# Side-chain swaps in a minibinder against a DUF4440 domain-containing protein

The target was a DUF4440 domain-containing protein from Agromyces.

Target sequence: MDAESIAVLVTGAERRLLEPEVRRDPSALEDLLHESFREIGRSGRMWTRDELIDVMTGPDAVDVQSAVVTGERVELVAPDLALLTYTLDADGMRSRRSSLWRIGDGRPRMLFHQGTPLGPHVG

Starting binder sequence: SEIEEVIAIINTYYALIAFVREYLRKNPDGGSEAERARAYERLVRLALGEIRALRRELRRLEREAAQ

Co-folded model of the target and the binder:
């Protein structure tokens, strides 16, 4: 698979994780998040896949009504490992996001995610 | 604040480096030992470049805040 095809695949998978119907569905989340998945939260806390799925699909879940993705950049770290960075504006809250994707055989699974809140002038 | 946000981004890159090192160690199916070492080296180089740029920005912001 060439680099352009990988970039399309990875950005598509990332955008699916922002869709409300996917975020509410534990099975859809398990299909997109690798079993070794880790996320770094705002406080520096490390979340496992199952912990994140429980939060996102549980009673304390926060729905995202609007999500705008800009500045996507994909870099292949290894033939099957892509780093995606981008800026997210979710319901008026801007953040810089980093995601590590394992490509596999065309069914990418996210290994790592982190979002850093932005002010208007983070360079 | 912008200063706190830049620091958080720097820490994200350090966390990413640590995570990938451990992932590649545990998952040899991603290539030969040499290929995994090159992938890790490439990631580290990219991340450290970004961290250096962010540290320059942080110093600029700190100077502006002190004025």

All structures and changes in binding were computed, and none was confirmed by measurement.

## Round 1: E2T/V6N/L16I/Y23M

Introduced into the starting design, E2T/V6N/L16I/Y23M produced no net change in predicted binding. Binder position 2 lost target His121, position 23 lost target Arg102 and Leu111, and position 16 traded target Leu83 and Phe112 for Ser98. Position 6 had no lasting contact either way. The binder shifted and its Leu43 reached target Leu100, perhaps offsetting the losses. The start remained the working design.

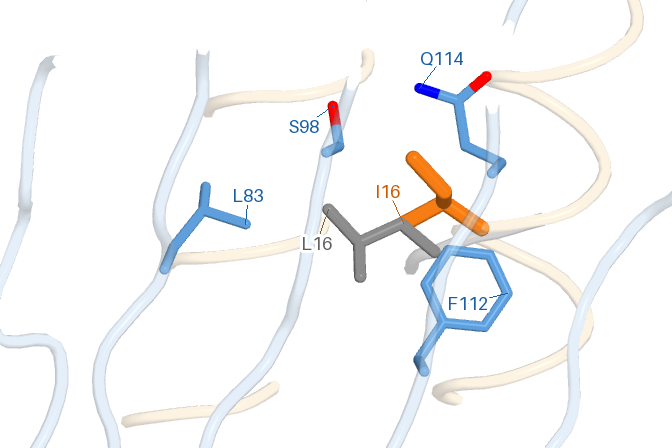
L16I, with the old side chain in gray, the new one in orange, and target Leu83, Ser98, Phe112 and Gln114 in blue. These views use one predicted model apiece and draw its polar contacts as dashes; the description keeps to bonds found in a majority of the models.

## Round 2: I9E

With I9E, the modelled association with the target seemed to improve greatly. On the binder's first helix, Ile9 had rested against target Thr116, whereas Glu9 only grazed target Arg96. So faint a contact hardly explained the gain, though a polar side chain may suit this partly charged surface better than a hydrophobic one. I9E entered the working design.

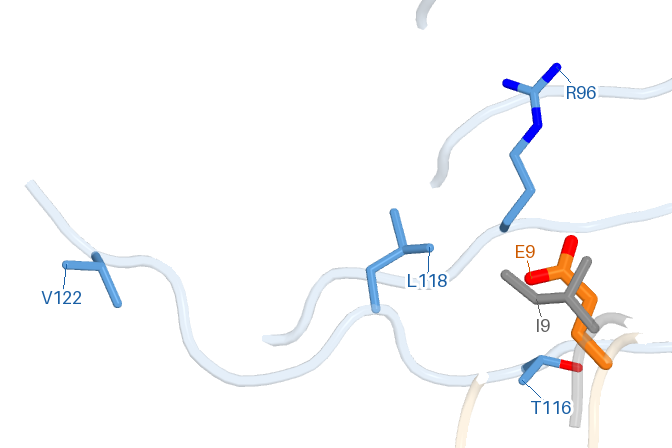
I9E beside target Arg96, Thr116, Leu118 and Val122.

## Round 3: E5D/E9Y/F19D/E50M

With E5D/E9Y/F19D/E50M, the predicted complex seemed far more loosely bound. The variant could not be placed reliably, leaving its contacts unknown. Beforehand, binder Glu5 had formed a salt bridge with target Arg42, and binder Phe19 had lain against target Arg38, Leu111 and Phe112, while binder Glu9 and Glu50 made only glancing contacts. Putting aspartate on the largely hydrophobic patch at position 19 was a plausible cost, but no swap was isolated. None was kept.

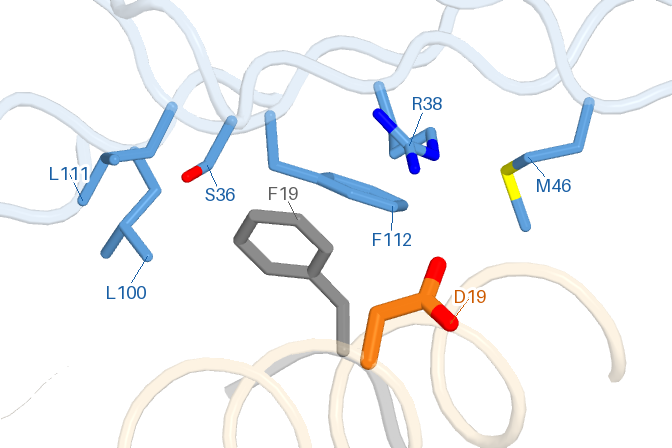
F19D laid onto the earlier pose, near target Arg38, Leu100, Leu111 and Phe112.

## Round 4: E9M/L16F/R42V/E50A

As far as predicted binding went, E9M/L16F/R42V/E50A was strongly detrimental. No dependable arrangement of the complex emerged. Binder Leu16 had fitted against target Leu100 and Phe112, and binder Arg42 had hydrogen-bonded to the backbone of target Leu76, which a valine side chain cannot do. Added bulk at 16 or renewed hydrophobicity at 9 might have contributed, but the effects could not be separated. The set was dropped.

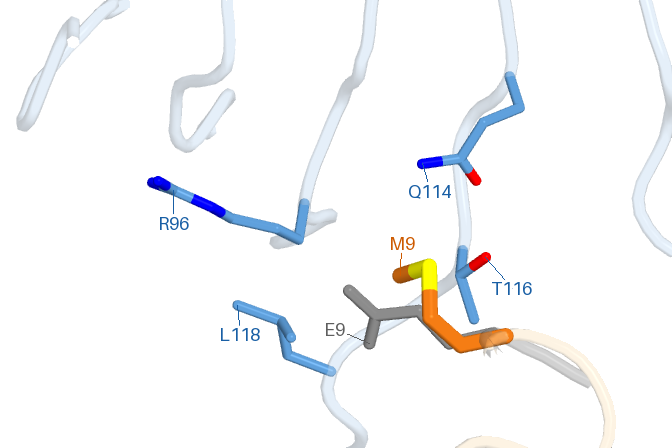
E9M laid onto the earlier pose, near target Arg96, Gln114, Thr116 and Leu118.

## Round 5: E9N

When E9N was introduced, binding was predicted to stay about the same. Binder Asn9 leaned on target Thr116 in place of the glutamate's light touch on target Arg96. A neutral amide serving equally well suggested that polarity mattered more here than negative charge. The working design kept Glu9.

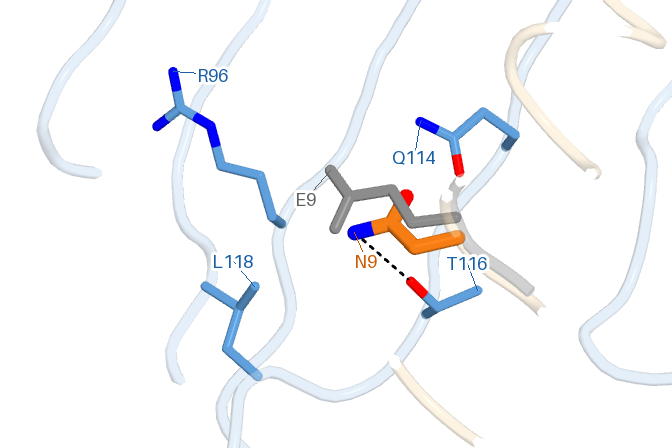
E9N with target Arg96, Gln114, Thr116 and Leu118.

## Round 6: L16W

Introduced into the working design, L16W produced a large loss in predicted binding. Binder Trp16 retained target Phe112 but exchanged Leu100 for Leu83. Binder Ala8, Tyr13 and Leu43 gained contacts, while binder Leu46 lost target Glu75. The bulky indole may have changed how both helices sat on the target's strands, at a cost the new contacts did not repay. Leu16 stayed.

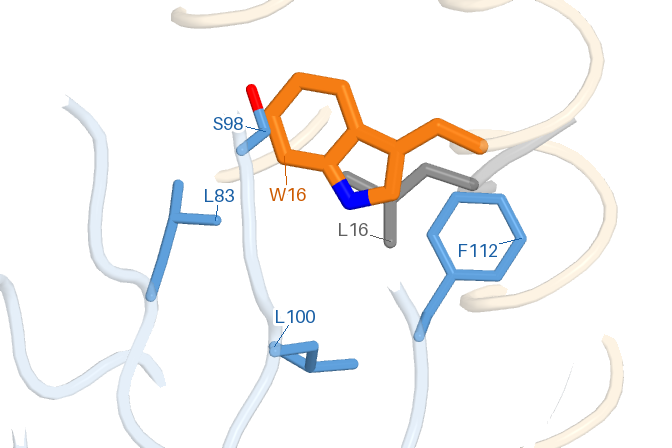
L16W among target Leu83, Ser98, Leu100 and Phe112.

## Round 7: A15L

With A15L, the modelled association seemed to deteriorate sharply. Binder Ala15 had brushed target Ile40, Met46 and Phe112. The leucine pressed on Ile40, and binder Glu9 settled against target Arg96. These contacts did not explain the loss, although the gap under this part of the helix may admit only a small side chain. Ala15 stayed.

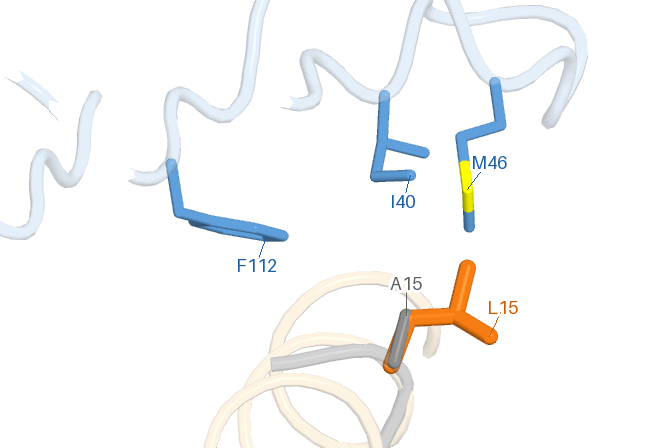
A15L facing target Ile40, Met46 and Phe112.

## Round 8: E2Q/E5N

With E2Q/E5N, the predicted complex seemed more tightly bound. Binder position 2, without a stable partner in the working design, now met target Gly119, Pro120 and His121. Position 5 gave up its salt bridge to target Arg42, instead resting on target Pro117 and hydrogen-bonding to its backbone. Binder Glu9 also closed on target Arg96. Neutral amides may suit this stretch of target backbone better than acids, though neither swap could be credited alone. Both were carried forward.

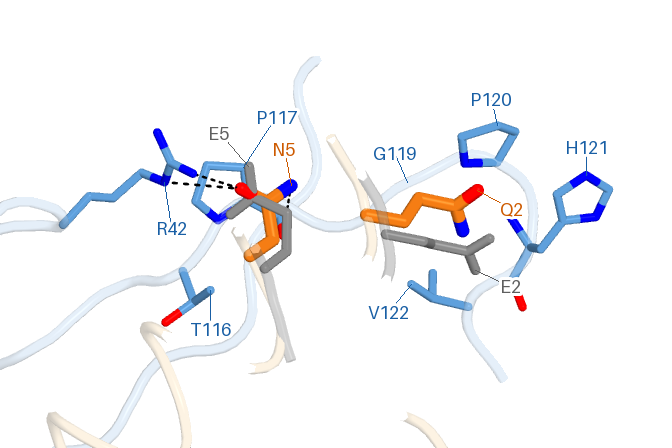
E2Q/E5N with target Arg42, Pro117, Gly119, Pro120 and His121.

## Round 9: G31R

For predicted binding, G31R was beneficial. Gly31, in the loop between the binder's helices, had made no lasting contact. Arg31 formed a salt bridge with target Asp80 and lay along target Leu81. Binder Asp29 gained a salt bridge to target Arg102 but also neared the like-charged Asp80, and binder Tyr23 lost its hydrogen bond to Arg102. Engaging the loop apparently outweighed those costs, and G31R joined the working design.

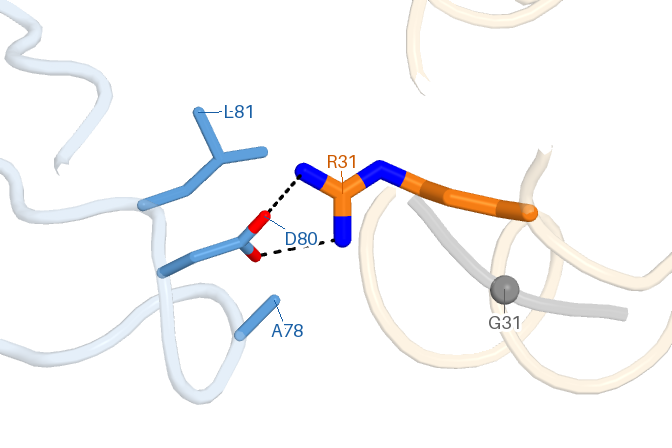
G31R beside target Ala78, Asp80 and Leu81.

## Round 10: R42E

When R42E was introduced, computed binding stayed about the same. On the binder's second helix, Arg42 had made a salt bridge to target Glu75 and a hydrogen bond to the backbone of target Leu76. Glu42 kept only the packing against target Val77. Tolerance of this charge reversal suggested that the polar links added little overall. The swap was not kept.

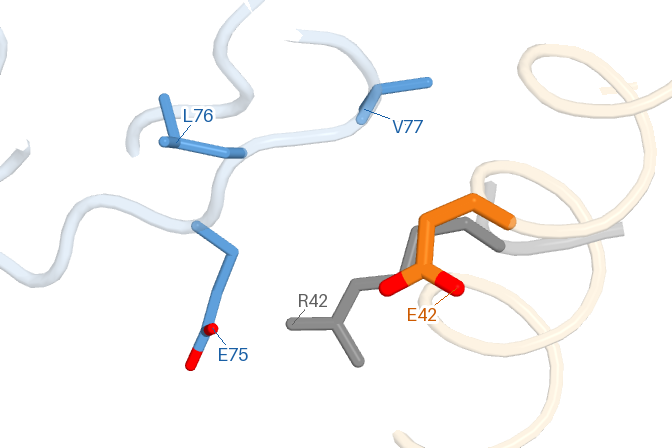
R42E with target Glu75, Leu76 and Val77.

## Round 11: N5L/V20R

Introduced into the working design, N5L/V20R produced a large loss in predicted binding. The variant had no trustworthy placement on the target. Binder Asn5 had hydrogen-bonded to target Arg42 and touched Pro117, while binder Val20 had skimmed target Leu100. Leucine could not supply that hydrogen bond, and arginine may have forced a large charged group toward a hydrophobic surface. Either could have been responsible, and both were discarded.

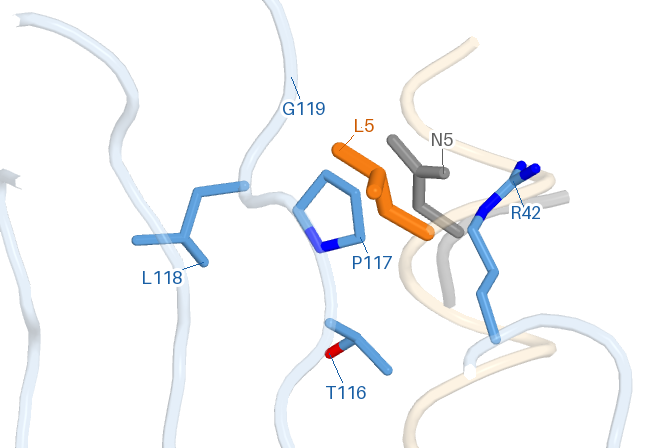
N5L laid onto the earlier pose, near target Arg42, Thr116, Pro117, Leu118 and Gly119.

## Round 12: A8I

With A8I, the modelled association seemed to hold. Binder Ala8 had only just reached target Arg42 and Thr116, and Ile8 sat firmly against both. There appeared to be room for a larger side chain, but little reward for hydrophobic contact with these polar residues. The working design kept Ala8.

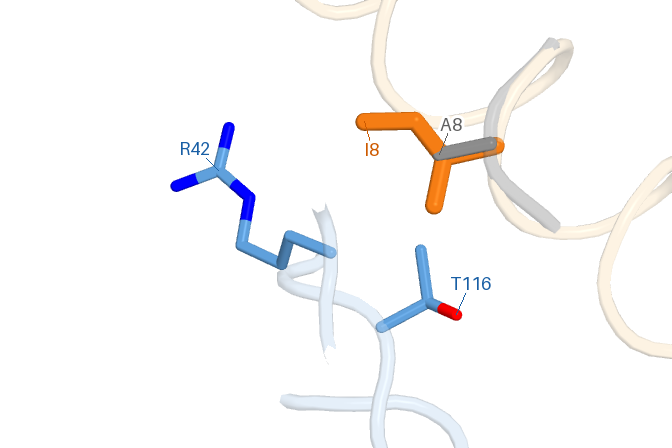
A8I next to target Arg42 and Thr116.

## Round 13: T12G/A18E/R31M/E50Y

With T12G/A18E/R31M/E50Y, the predicted complex seemed more tightly bound. Binder Gly12 gave up the threonine's hydrogen bond to target Gln114 and only grazed Ile40, Phe112 and Gln114. Binder position 18 still had no partner. Binder Met31 kept target Leu81 but lost the salt bridge to Asp80, while binder Asp29 escaped that like charge and hydrogen-bonded to target His34. Binder Tyr50 came lightly against target Arg73, Glu75, Leu83 and Thr85.

Less repulsion at the loop or a closer fit of the first helix might have helped, but no single swap could take the credit. All four were carried forward.

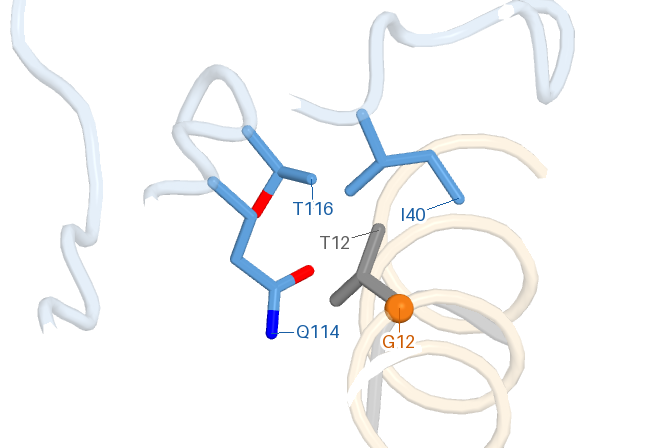
T12G facing target Ile40, Gln114 and Thr116.

## Round 14: A39T

As far as predicted binding went, A39T was neutral. Binder Ala39 had brushed target Val77, Ala78 and Leu81. Thr39 made firmer contact with Ala78, and binder Tyr50 gained a hydrogen bond to target Glu75. The site seemed to accept a slightly larger, polar side chain without benefiting, so Ala39 stayed.

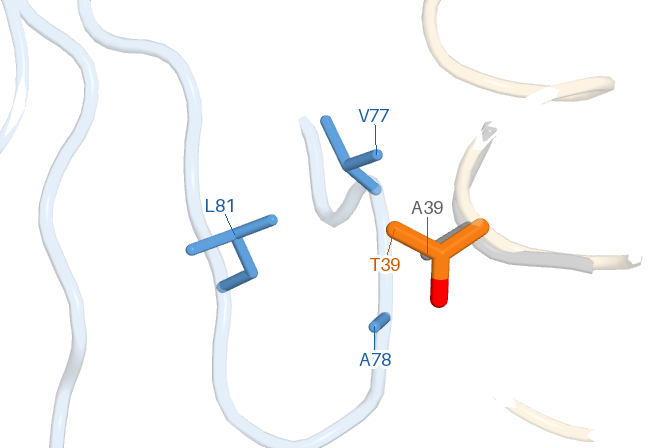
A39T near target Val77, Ala78 and Leu81.

## Round 15: F19T/L43Y

When F19T/L43Y was introduced, binding was predicted to weaken greatly. Binder Phe19 had spanned target Ser36, Arg38, Leu111 and Phe112, whereas Thr19 reached only Phe112. Binder Tyr43 kept target Val77 and added Leu83. Binder Tyr23 regained its hydrogen bond to target Arg102, and binder Gln2 lost target Gly119. Losing the broad ring at 19 was a likely cause, consistent with round 3, but crowding at 43 could not be excluded. Neither swap was kept.

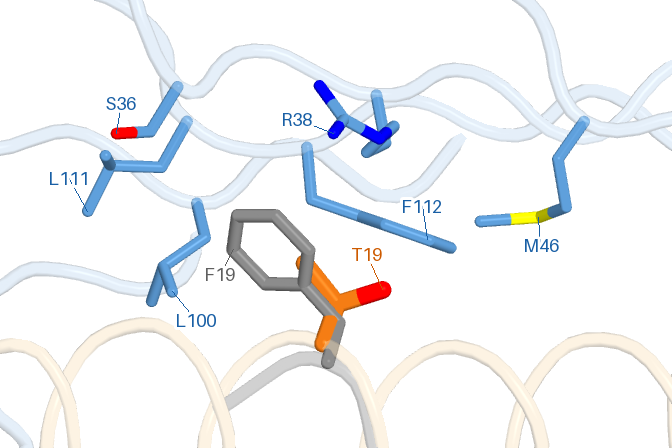
F19T among target Ser36, Arg38, Leu111 and Phe112.

## Round 16: P28T

Introduced into the working design, P28T produced no net change in predicted binding. In the binder's loop, Pro28 had skimmed target His34 and Ser36, and Thr28 found no stable partner. Binder Asp29 lost its hydrogen bond to His34, while binder Ala15 met target Phe112 and binder Tyr50 hydrogen-bonded to target Thr85. These changes may have cancelled out. Pro28 stayed.

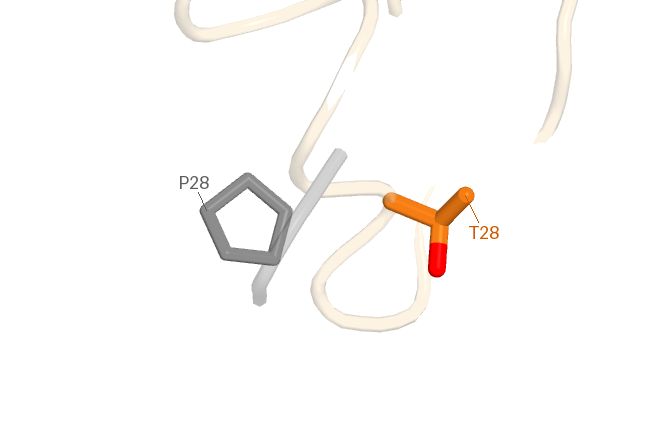
P28T with the old binder laid onto the new pose and no target residue close enough to draw.

## Round 17: L46I

With L46I, the modelled association seemed to hold. Binder Leu46 had lain against target Glu75 and Leu83, and the differently branched Ile46 kept only Glu75. A new hydrogen bond from binder Tyr50 to target Glu75 may have compensated. The working design kept Leu46.

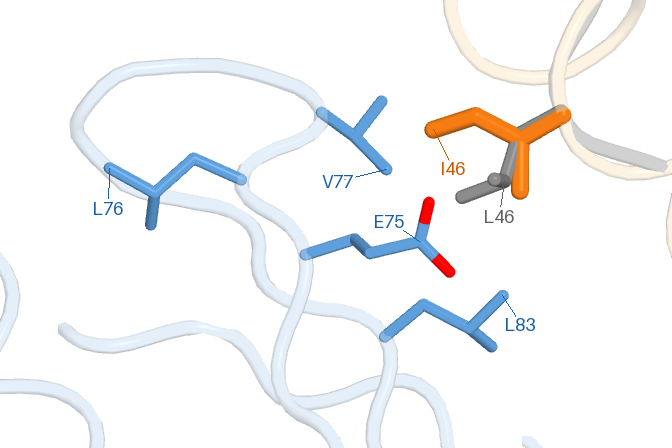
L46I with target Glu75, Leu76, Val77 and Leu83.

## The final design

The best design was that of round 13, which differed from the start by E2Q/E5N/I9E/T12G/A18E/G31M/E50Y. It was predicted to bind far better than the start, with a confidently modelled interface.

Final binder sequence: SQIENVIAEINGYYALIEFVREYLRKNPDGMSEAERARAYERLVRLALGYIRALRRELRRLEREAAQ

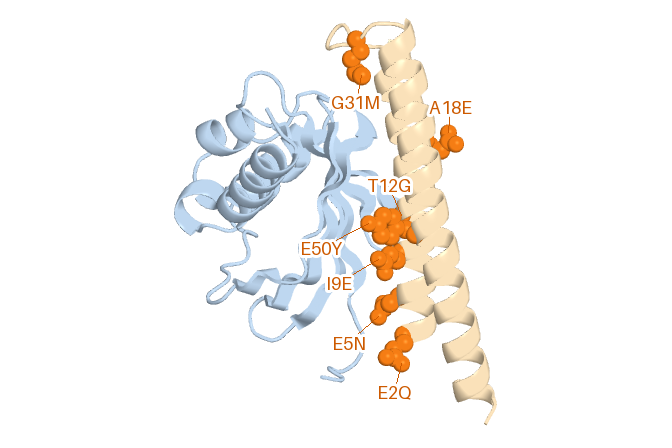
The final complex, with the target in pale blue, the binder in pale orange, and side chains that differ from the start as orange spheres.

## What this target wants from a binder

The predictions favored a hydrophobic center laid across the target's strands. On the first helix, binder Leu16, Phe19 and Tyr23 covered target Leu100, Leu111 and Phe112, with a medium aliphatic side chain apparently suiting 16 and an aromatic ring suiting 19. On the second, binder Leu43 and Leu46 covered target Val77 and Leu83.

Around that center, the predictions favored polar residues: the amide pair at binder positions 2 and 5 near target Gly119 and Pro117, and glutamate or asparagine at 9. Binder Tyr13 hydrogen-bonded to target Ser98 but was never varied. The loop did best with a long side chain at 31 reaching target Leu81, alongside binder Asp29 paired with target Arg102.

The clearest things to avoid were leucine at binder position 15, tryptophan at 16 and isoleucine at 9. Small polar residues at 19, leucine at 5 and arginine at 20 were suspect, though tested only alongside other swaps. Extra contact at 8 or 39 and charge reversal at 42 left predicted binding about the same.